Biochemist: A glutamine on one of the target's helices sits where all three CDR loops of our nanobody meet. The target is a bacterial retroviral-type aspartyl protease, and the binder is a VHH of 125 residues.

The target sequence is: MGTFHVKFTIRNPANPERSLHLEGLVDSGAHFTQVPMTLLEQIGLIPFGTRRVQYADGTVISKPVASAEIQIGDEVTPTVILCGGPSDLILLGAFTLEGLNLGVDPVRKTLVPLIAPQA

The starting binder is: QVQLVESGGGVVQTGDSLMLSCTVSGHTSGIVFIGWFRQTPRKQREFVAAIFKKLNATIYGNSVKGRFTVSRDNAKNMVYLRMNSLKPEDTAVYFCAVLEDEKKLVYNEEDYKYWGQGTQVTVSS

Co-folded model of the target and the binder:
């Protein structure tokens, strides 16, 4: 089963009046949520550092990262966001979904509750 | 050159809904955002909403958040502004406009290069 899209809201906690309403690709294999920098700038998000990430072809790149709040339905989590280039897709990554206690059902192409192990 | 034509304005009552359309034509390859602004007499244009050209991403001004929705139909080269729960304060001429510089912010009207003619929306008490 392939990837699917999920609507979510991203906010800058320092400017909570500003938010983006996004549609992100799920089950893409991405660990980090990624949003083009052009969009993050609209809500005043500023990168605080970088993360090294590896793509399927083995290439490793350092990308800027920002901190944001993501909401899906009633669930909200702070998360790290990779700042993408102007042609990059919006990806909803595993790290963010786990913070929301959500998992992926790739057959039904939907998000499901996930009970995370604590030990 | 980009041409923009708004339509759908009119006179409605408080609490009504209305949908505006913006037809976008010409040389569209440089478009980054398509935005909606509104103008009342004796005030500067106010940012209403914008949509990212490449992906489904939208942002709203605070006065319309939760009531207005911007969307697009790429097959028809159309952008829409659905306005719900209209108030007399929403009375204005509504303009769509194009932002071609990815380094600029959507709410800064002075950075938009191409503008439509505007369509009047009047909300009666």
């Amino acid at each position: 089963m392939g990837t699917f899209h999920v609507k979510f809201t991203i906010r800058n906690p320092a400017n909570p009046e500003r938010s983006l309403h996004l549609e992100g690709l799920v089950d893409s294999g991405a660990h980090f949520t990624q949003v083009p920098m052009t969009l993050l700038e609209q809500i005043g998000l500023i990168p605080f550092g970088t993360r090294r990430v590896q793509y399927a072809d083995g290439t490793v790149i350092s990308k800027p990262v920002a901190s944001a709040e993501i909401q899906i339905g009633d669930e909200v989590t702070p998360t790290v966001i990779l700042c993408g280039g102007p042609s990059d897709l919006i990806l909803l990554g595993a790290f963010t979904l786990e913070g929301l206690n959500l998992g992926v059902d790739p057959v039904r192409k939907t998000l499901v509750p996930l009970i995370a192990p604590q030990a | 050159q980009v041409q923009l034509v708004e339509s759908g304005g009119g006179v409605v009552q408080t609490g009504d809904s209305l949908m505006l359309s913006c037809t976008v034509s010409g040389h569209t390859s440089g478009i980054v955002f398509i935005g909606w602004f509104r103008q009342t007499p004796r005030k500067q244009r106010e940012f209403v909403a914008a949509i990212f050209k490449k992906l489904n991403a939208t942002i709203y001004g605070n006065s319309v958040k939760g009531r207005f929705t911007v969307s697009r139909d790429n097959a028809k080269n159309m952008v829409y502004l659905r306005m719900n729960s209209l108030k007399p304060e929403d009375t204005a001429v509504y303009f769509c406009a194009v932002l071609e510089d990815e380094k600029k912010l959507v709410y800064n009207e002075e950075d938009y290069k191409y503008w439509g003619q505007g369509t009047q929306v009047t909300v009666s008490s």

How do they fit together?

Structural biologist: Every structure here is a computed model, and every effect on binding is predicted from those models, not measured. Numbering runs sequentially along each chain, with no antibody scheme. Your glutamine is target Q42, on a helix with T38, L39 and E41. The binder's F33, I59 and CDR3 residues 104 to 106 gather around it, while CDR2 pairs its backbone with a target strand at H21 and E23.

Biochemist: If we swap in I59H/E102Y, does the binder hold on any differently?

Structural biologist: Yes, it is predicted to lose much of its hold. In the starting design, binder I59 rests against target L20 and Q42, while binder E102 only grazes T38, E41 and P86. This candidate has no reliable placement, so its contacts are unknown. A polar histidine may suit L20 poorly, but either swap could be responsible. We keep the starting design.

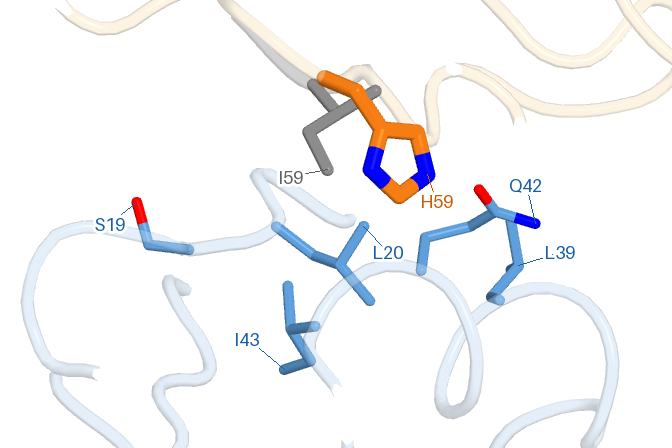
I59H is laid onto the earlier pose, with the old side chain gray, the new one orange, and target residues including L20 and Q42 blue. Throughout, dashed lines are the polar contacts of just the one model drawn; the text counts only contacts that most of the models share.

Biochemist: Does F52H/K103H reduce affinity?

Structural biologist: No, predicted affinity rises, making this the best design so far. Binder H52 touches target L39 more lightly than F52 does, and H103 brushes target T38 and E41, where K103 has no lasting contact. Binder L55 moves from target I90 to L39, E102 settles against T38, and F33 lets go of T38 and L39. The loops may fit the helix better this way, though neither swap can take the credit alone.

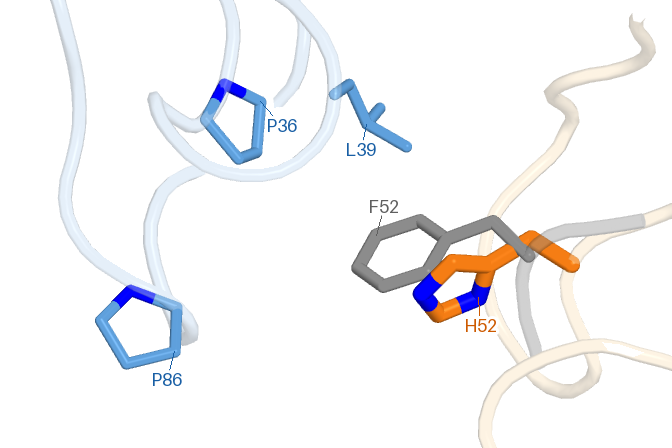
F52H is shown with target P36, L39 and P86.

Biochemist: Should I be worried or hopeful about F33H/V106L?

Structural biologist: Worried, because binding is predicted to be far worse, and we keep neither swap. Binder F33 and V106 both lie against target Q42, and the V106 backbone hydrogen-bonds to it. The candidate finds no convincing pose. Changing polarity and shape together around that glutamine may spoil a close fit.

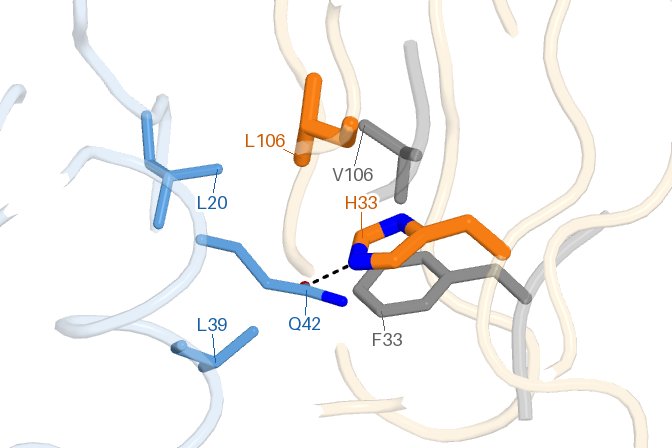
F33H/V106L is shown with target L20, L39 and Q42.

Biochemist: Does E102P/D111N make the binder stick better?

Structural biologist: Yes, predicted binding improves, and both swaps carry forward. Binder P102 leans on target T38 as the glutamate does, and position 111 has no stable target contact either way. Hydrogen bonds appear from binder H103 to target E41 and from binder Y107 to the Q42 backbone. Proline may steady CDR3, and shedding negative charge may help near E41, but the swaps aren't tested separately.

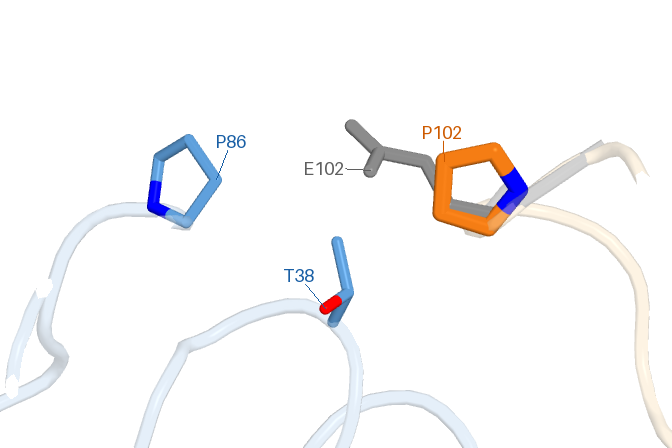
E102P is shown with target T38 and P86.

Biochemist: Does F33R/T58P bind better or worse than the best design so far?

Structural biologist: Far worse in the prediction, so it is set aside. Before the swaps, binder F33 touches target Q42 and, in this model, L39, while T58 shares a backbone hydrogen bond with target H21. Afterwards there is no dependable pose. Proline lacks an amide hydrogen and could disrupt the strand pairing, while arginine brings charge to a partly greasy patch.

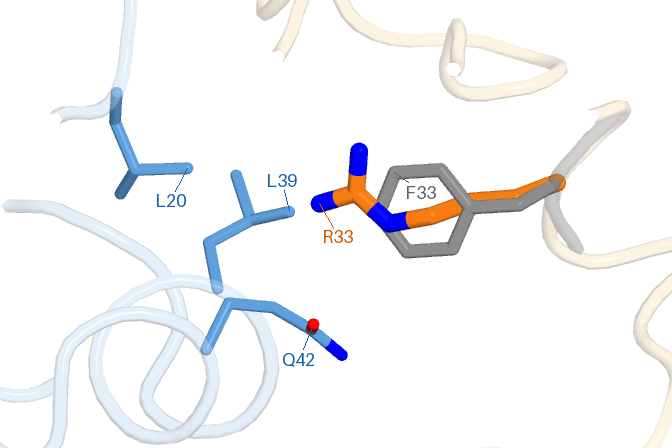
F33R is laid onto the earlier pose beside target L20, L39 and Q42.

Biochemist: How does predicted affinity change with L55S/V106N?

Structural biologist: It falls steeply, and neither swap stays. Binder L55 rests on target L39, whereas serine only skims L39 and I90. Binder N106 keeps valine's contacts with Q42 and adds a hydrogen bond, and binder H52, I59 and N62 pick up contacts too. But binder N56 loses all its hold on target E23, backbone pairing included. I infer that the gains can't repay loosening this part of CDR2.

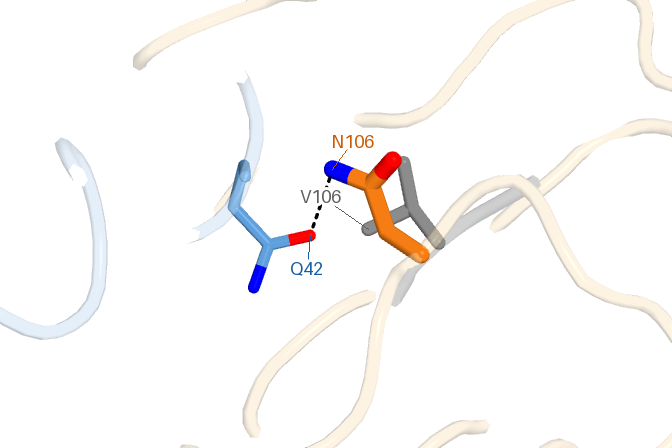
V106N is shown with target Q42.

Biochemist: With I34L/N56P, does the binder hold on any differently?

Structural biologist: Yes, it is predicted to hold on better and becomes the best design so far. Binder P56 gives up asparagine's side-chain hydrogen bond to target E23, but stays against it, keeps the backbone bond and reaches target I90. Binder K65 also gains a hydrogen bond to target S19. Proline's carbonyl can still accept a hydrogen bond, and its ring may stiffen the loop while offering I90 a nonpolar surface. Position 34 has no lasting target contact with either residue, though it could help indirectly.

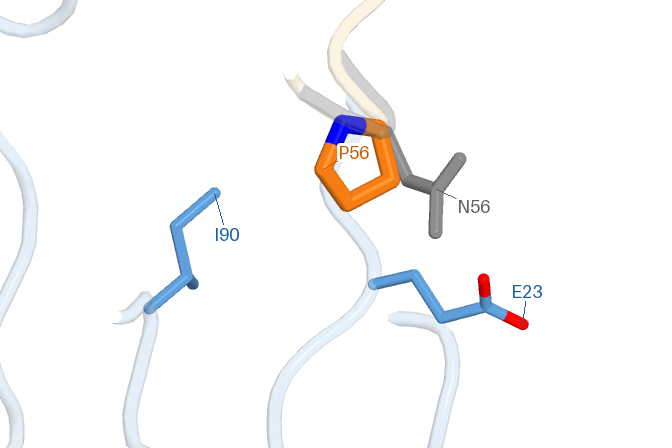
N56P is shown with target E23 and I90.

Biochemist: Does P56Y/V106L reduce affinity?

Structural biologist: Yes, predicted affinity drops, so P56 and V106 remain. Binder Y56 keeps the contacts with target E23 but misses I90. L106 meets target Q42 as valine does, yet binder I59 and L105 come away from Q42, and the bond from binder K65 to target S19 goes. The larger side chains may nudge the interface out of position.

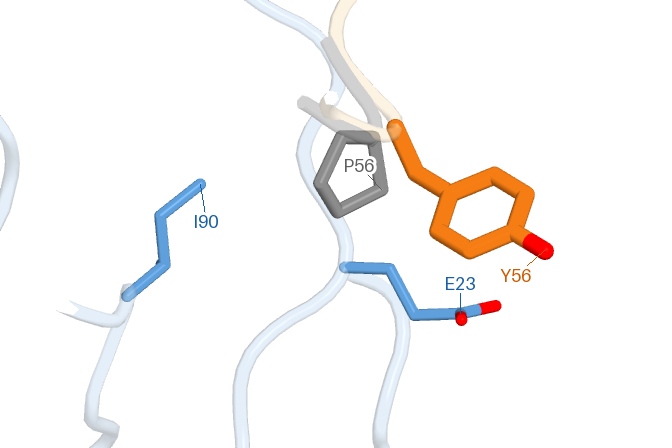
P56Y is shown with target E23 and I90.

Biochemist: Is A57S/L105R cause for concern or for optimism?

Structural biologist: Concern, as binding is predicted to worsen greatly, and the candidate is dropped. Binder A57 nestles against target L39, and L105 against Q42. With the swaps, no trustworthy arrangement emerges. Both replace nonpolar side chains with polar ones, which may be costly to bury against the helix.

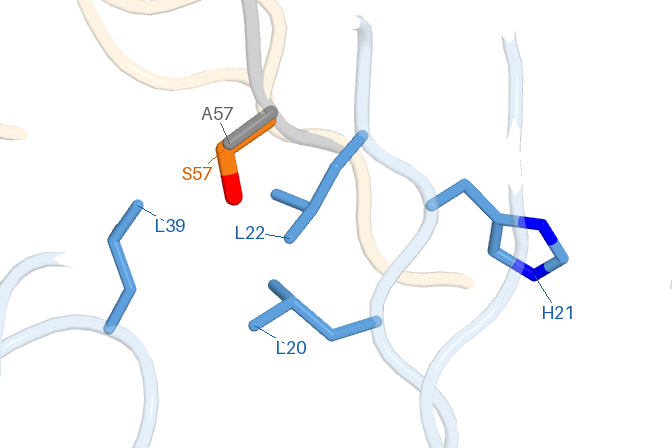
A57S is laid onto the earlier pose among target L20, H21, L22 and L39.

Biochemist: In your view, does H52V/T58L make it stick better?

Structural biologist: No, predicted binding is far worse, so we keep H52 and T58. Binder V52 still touches target L39, and L58 retains the backbone bond with target H21. However, binder A57 leaves L39 and K65 loses target S19. CDR2 may sit less snugly, but these modest changes don't fully explain so large a drop.

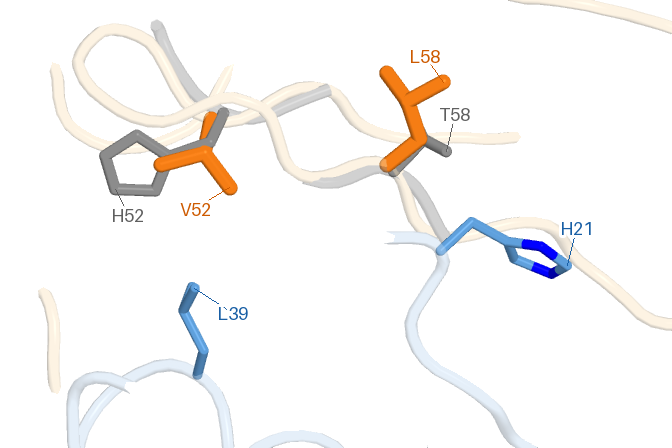
H52V/T58L is shown with target H21 and L39.

Biochemist: Suppose I'm deciding whether to order I59L/K104D. Is it better or worse?

Structural biologist: Neither; predicted binding is about the same, and the best design so far stands. Binder L59 covers target L20 and Q42 as isoleucine does. Position 104 bonds to Q42 through its backbone, which may be why the charge reversal seems tolerated. Binder Y107 loses its bond to the Q42 backbone, with no clear net cost.

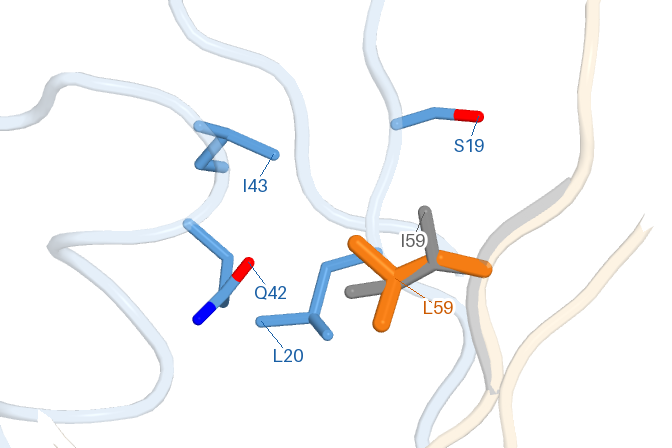
I59L is shown with target S19, L20, Q42 and I43.

Biochemist: What happens to predicted affinity with P56H/Y107S?

Structural biologist: It falls, and neither swap is kept. Binder H56 holds target E23 but, like tyrosine there, misses I90. Binder Y107 lies along target R18 and bonds to the Q42 backbone, whereas the short serine maintains neither contact. The bond from binder K65 to target S19 also disappears. Losses in either loop could account for the result.

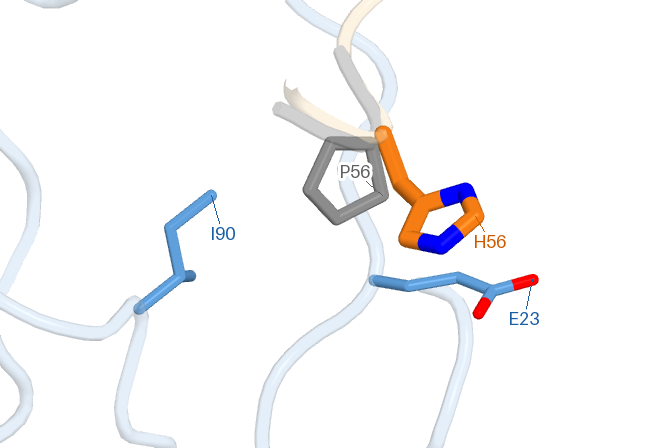
P56H is shown with target E23 and I90.

Biochemist: If we swap in F33A/Y107K, does the hold change?

Structural biologist: Yes, it is predicted to weaken sharply, so both original residues stay. The swaps remove the binder's F33 ring from target Q42 and its Y107 ring from between R18 and Q42, and no credible pose results. Alanine may leave a gap, and lysine may be repelled by target R18.

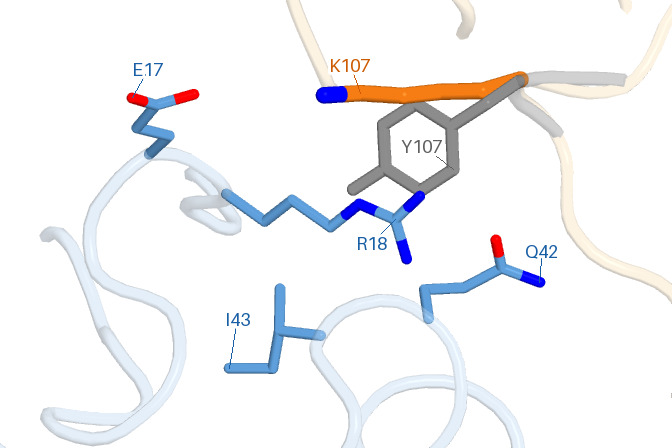
Y107K is laid onto the earlier pose near target E17, R18, Q42 and I43.

Biochemist: Does F33V/Y107L lower affinity?

Structural biologist: Yes, predicted affinity is far lower, and we leave this candidate behind. It can't be placed with any certainty either. Both new side chains are nonpolar, so greasiness alone seems insufficient to replace the rings at target Q42 and R18. Aromatic shape, reach or the tyrosine hydroxyl may matter.

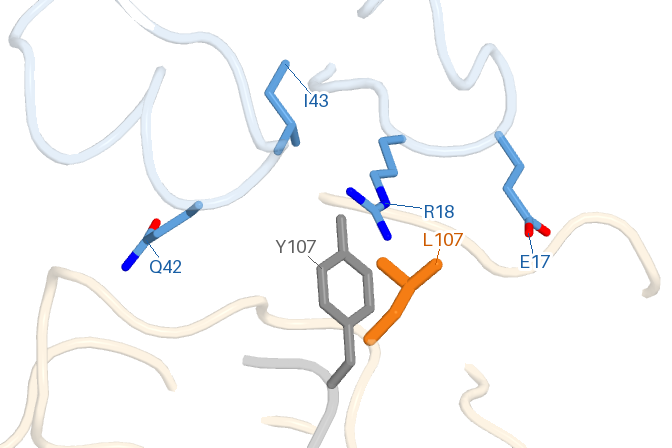
Y107L is shown with target E17, R18, Q42 and I43.

Biochemist: Should F33I/P56G worry me or encourage me?

Structural biologist: It should worry you: binding is expected to be far worse, and neither swap carries forward. Binder F33 meets target Q42, and P56 meets E23 and I90, but the candidate has no reliable pose to compare. Isoleucine lacks the flat ring, and glycine trades proline's rigidity and surface for flexibility. Either could do the damage.

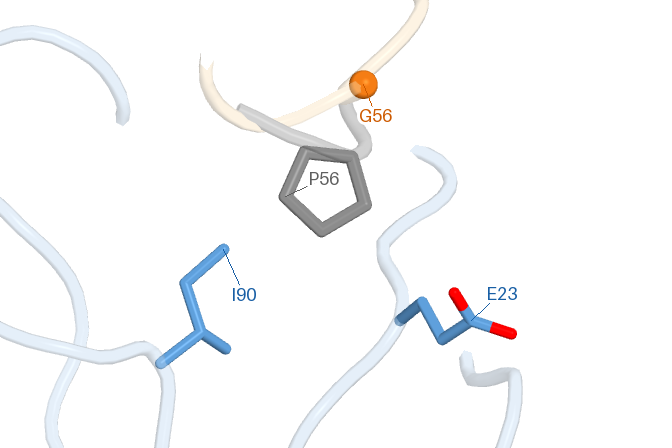
P56G is shown with target E23 and I90.

Biochemist: Which design comes out best overall?

Structural biologist: The one carrying I34L/F52H/N56P/E102P/K103H/D111N. It is predicted to bind far better than the start, with a confidently modelled interface.

Its sequence is: QVQLVESGGGVVQTGDSLMLSCTVSGHTSGIVFLGWFRQTPRKQREFVAAIHKKLPATIYGNSVKGRFTVSRDNAKNMVYLRMNSLKPEDTAVYFCAVLEDPHKLVYNEENYKYWGQGTQVTVSS

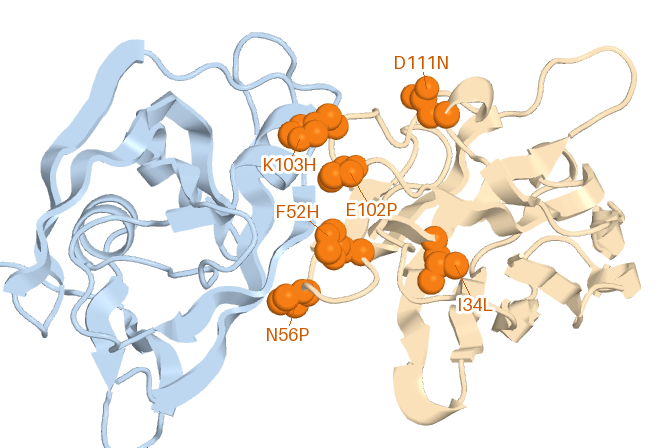
The whole final complex shows the target in pale blue and the binder in pale orange, with side chains that differ from the start as orange spheres.

Biochemist: So what does this target want from a binder?

Structural biologist: The predictions favor enclosing target Q42 with the binder's aromatic F33 and nonpolar L105 and V106, plus isoleucine or perhaps leucine at 59, and backbone hydrogen bonds from 104 and 106. Binder Y107 bridges to target R18, while P102 and H103 meet target T38 and E41.

They also favor keeping the binder's backbone at 56 and 58 paired with target E23 and H21, with proline at 56 reaching I90. Binder H52, L55 and the small A57 cover target L39, and framework Y60, N62 and K65 extend the interface over target H21, E17 and S19.

They argue against replacing the rings at 33 and 107, putting polar side chains on the nonpolar contacts, or disturbing the strand pairing. Every candidate lacking F33 is predicted to fare far worse, but all the swaps come in pairs, so any rule for a single position remains an inference.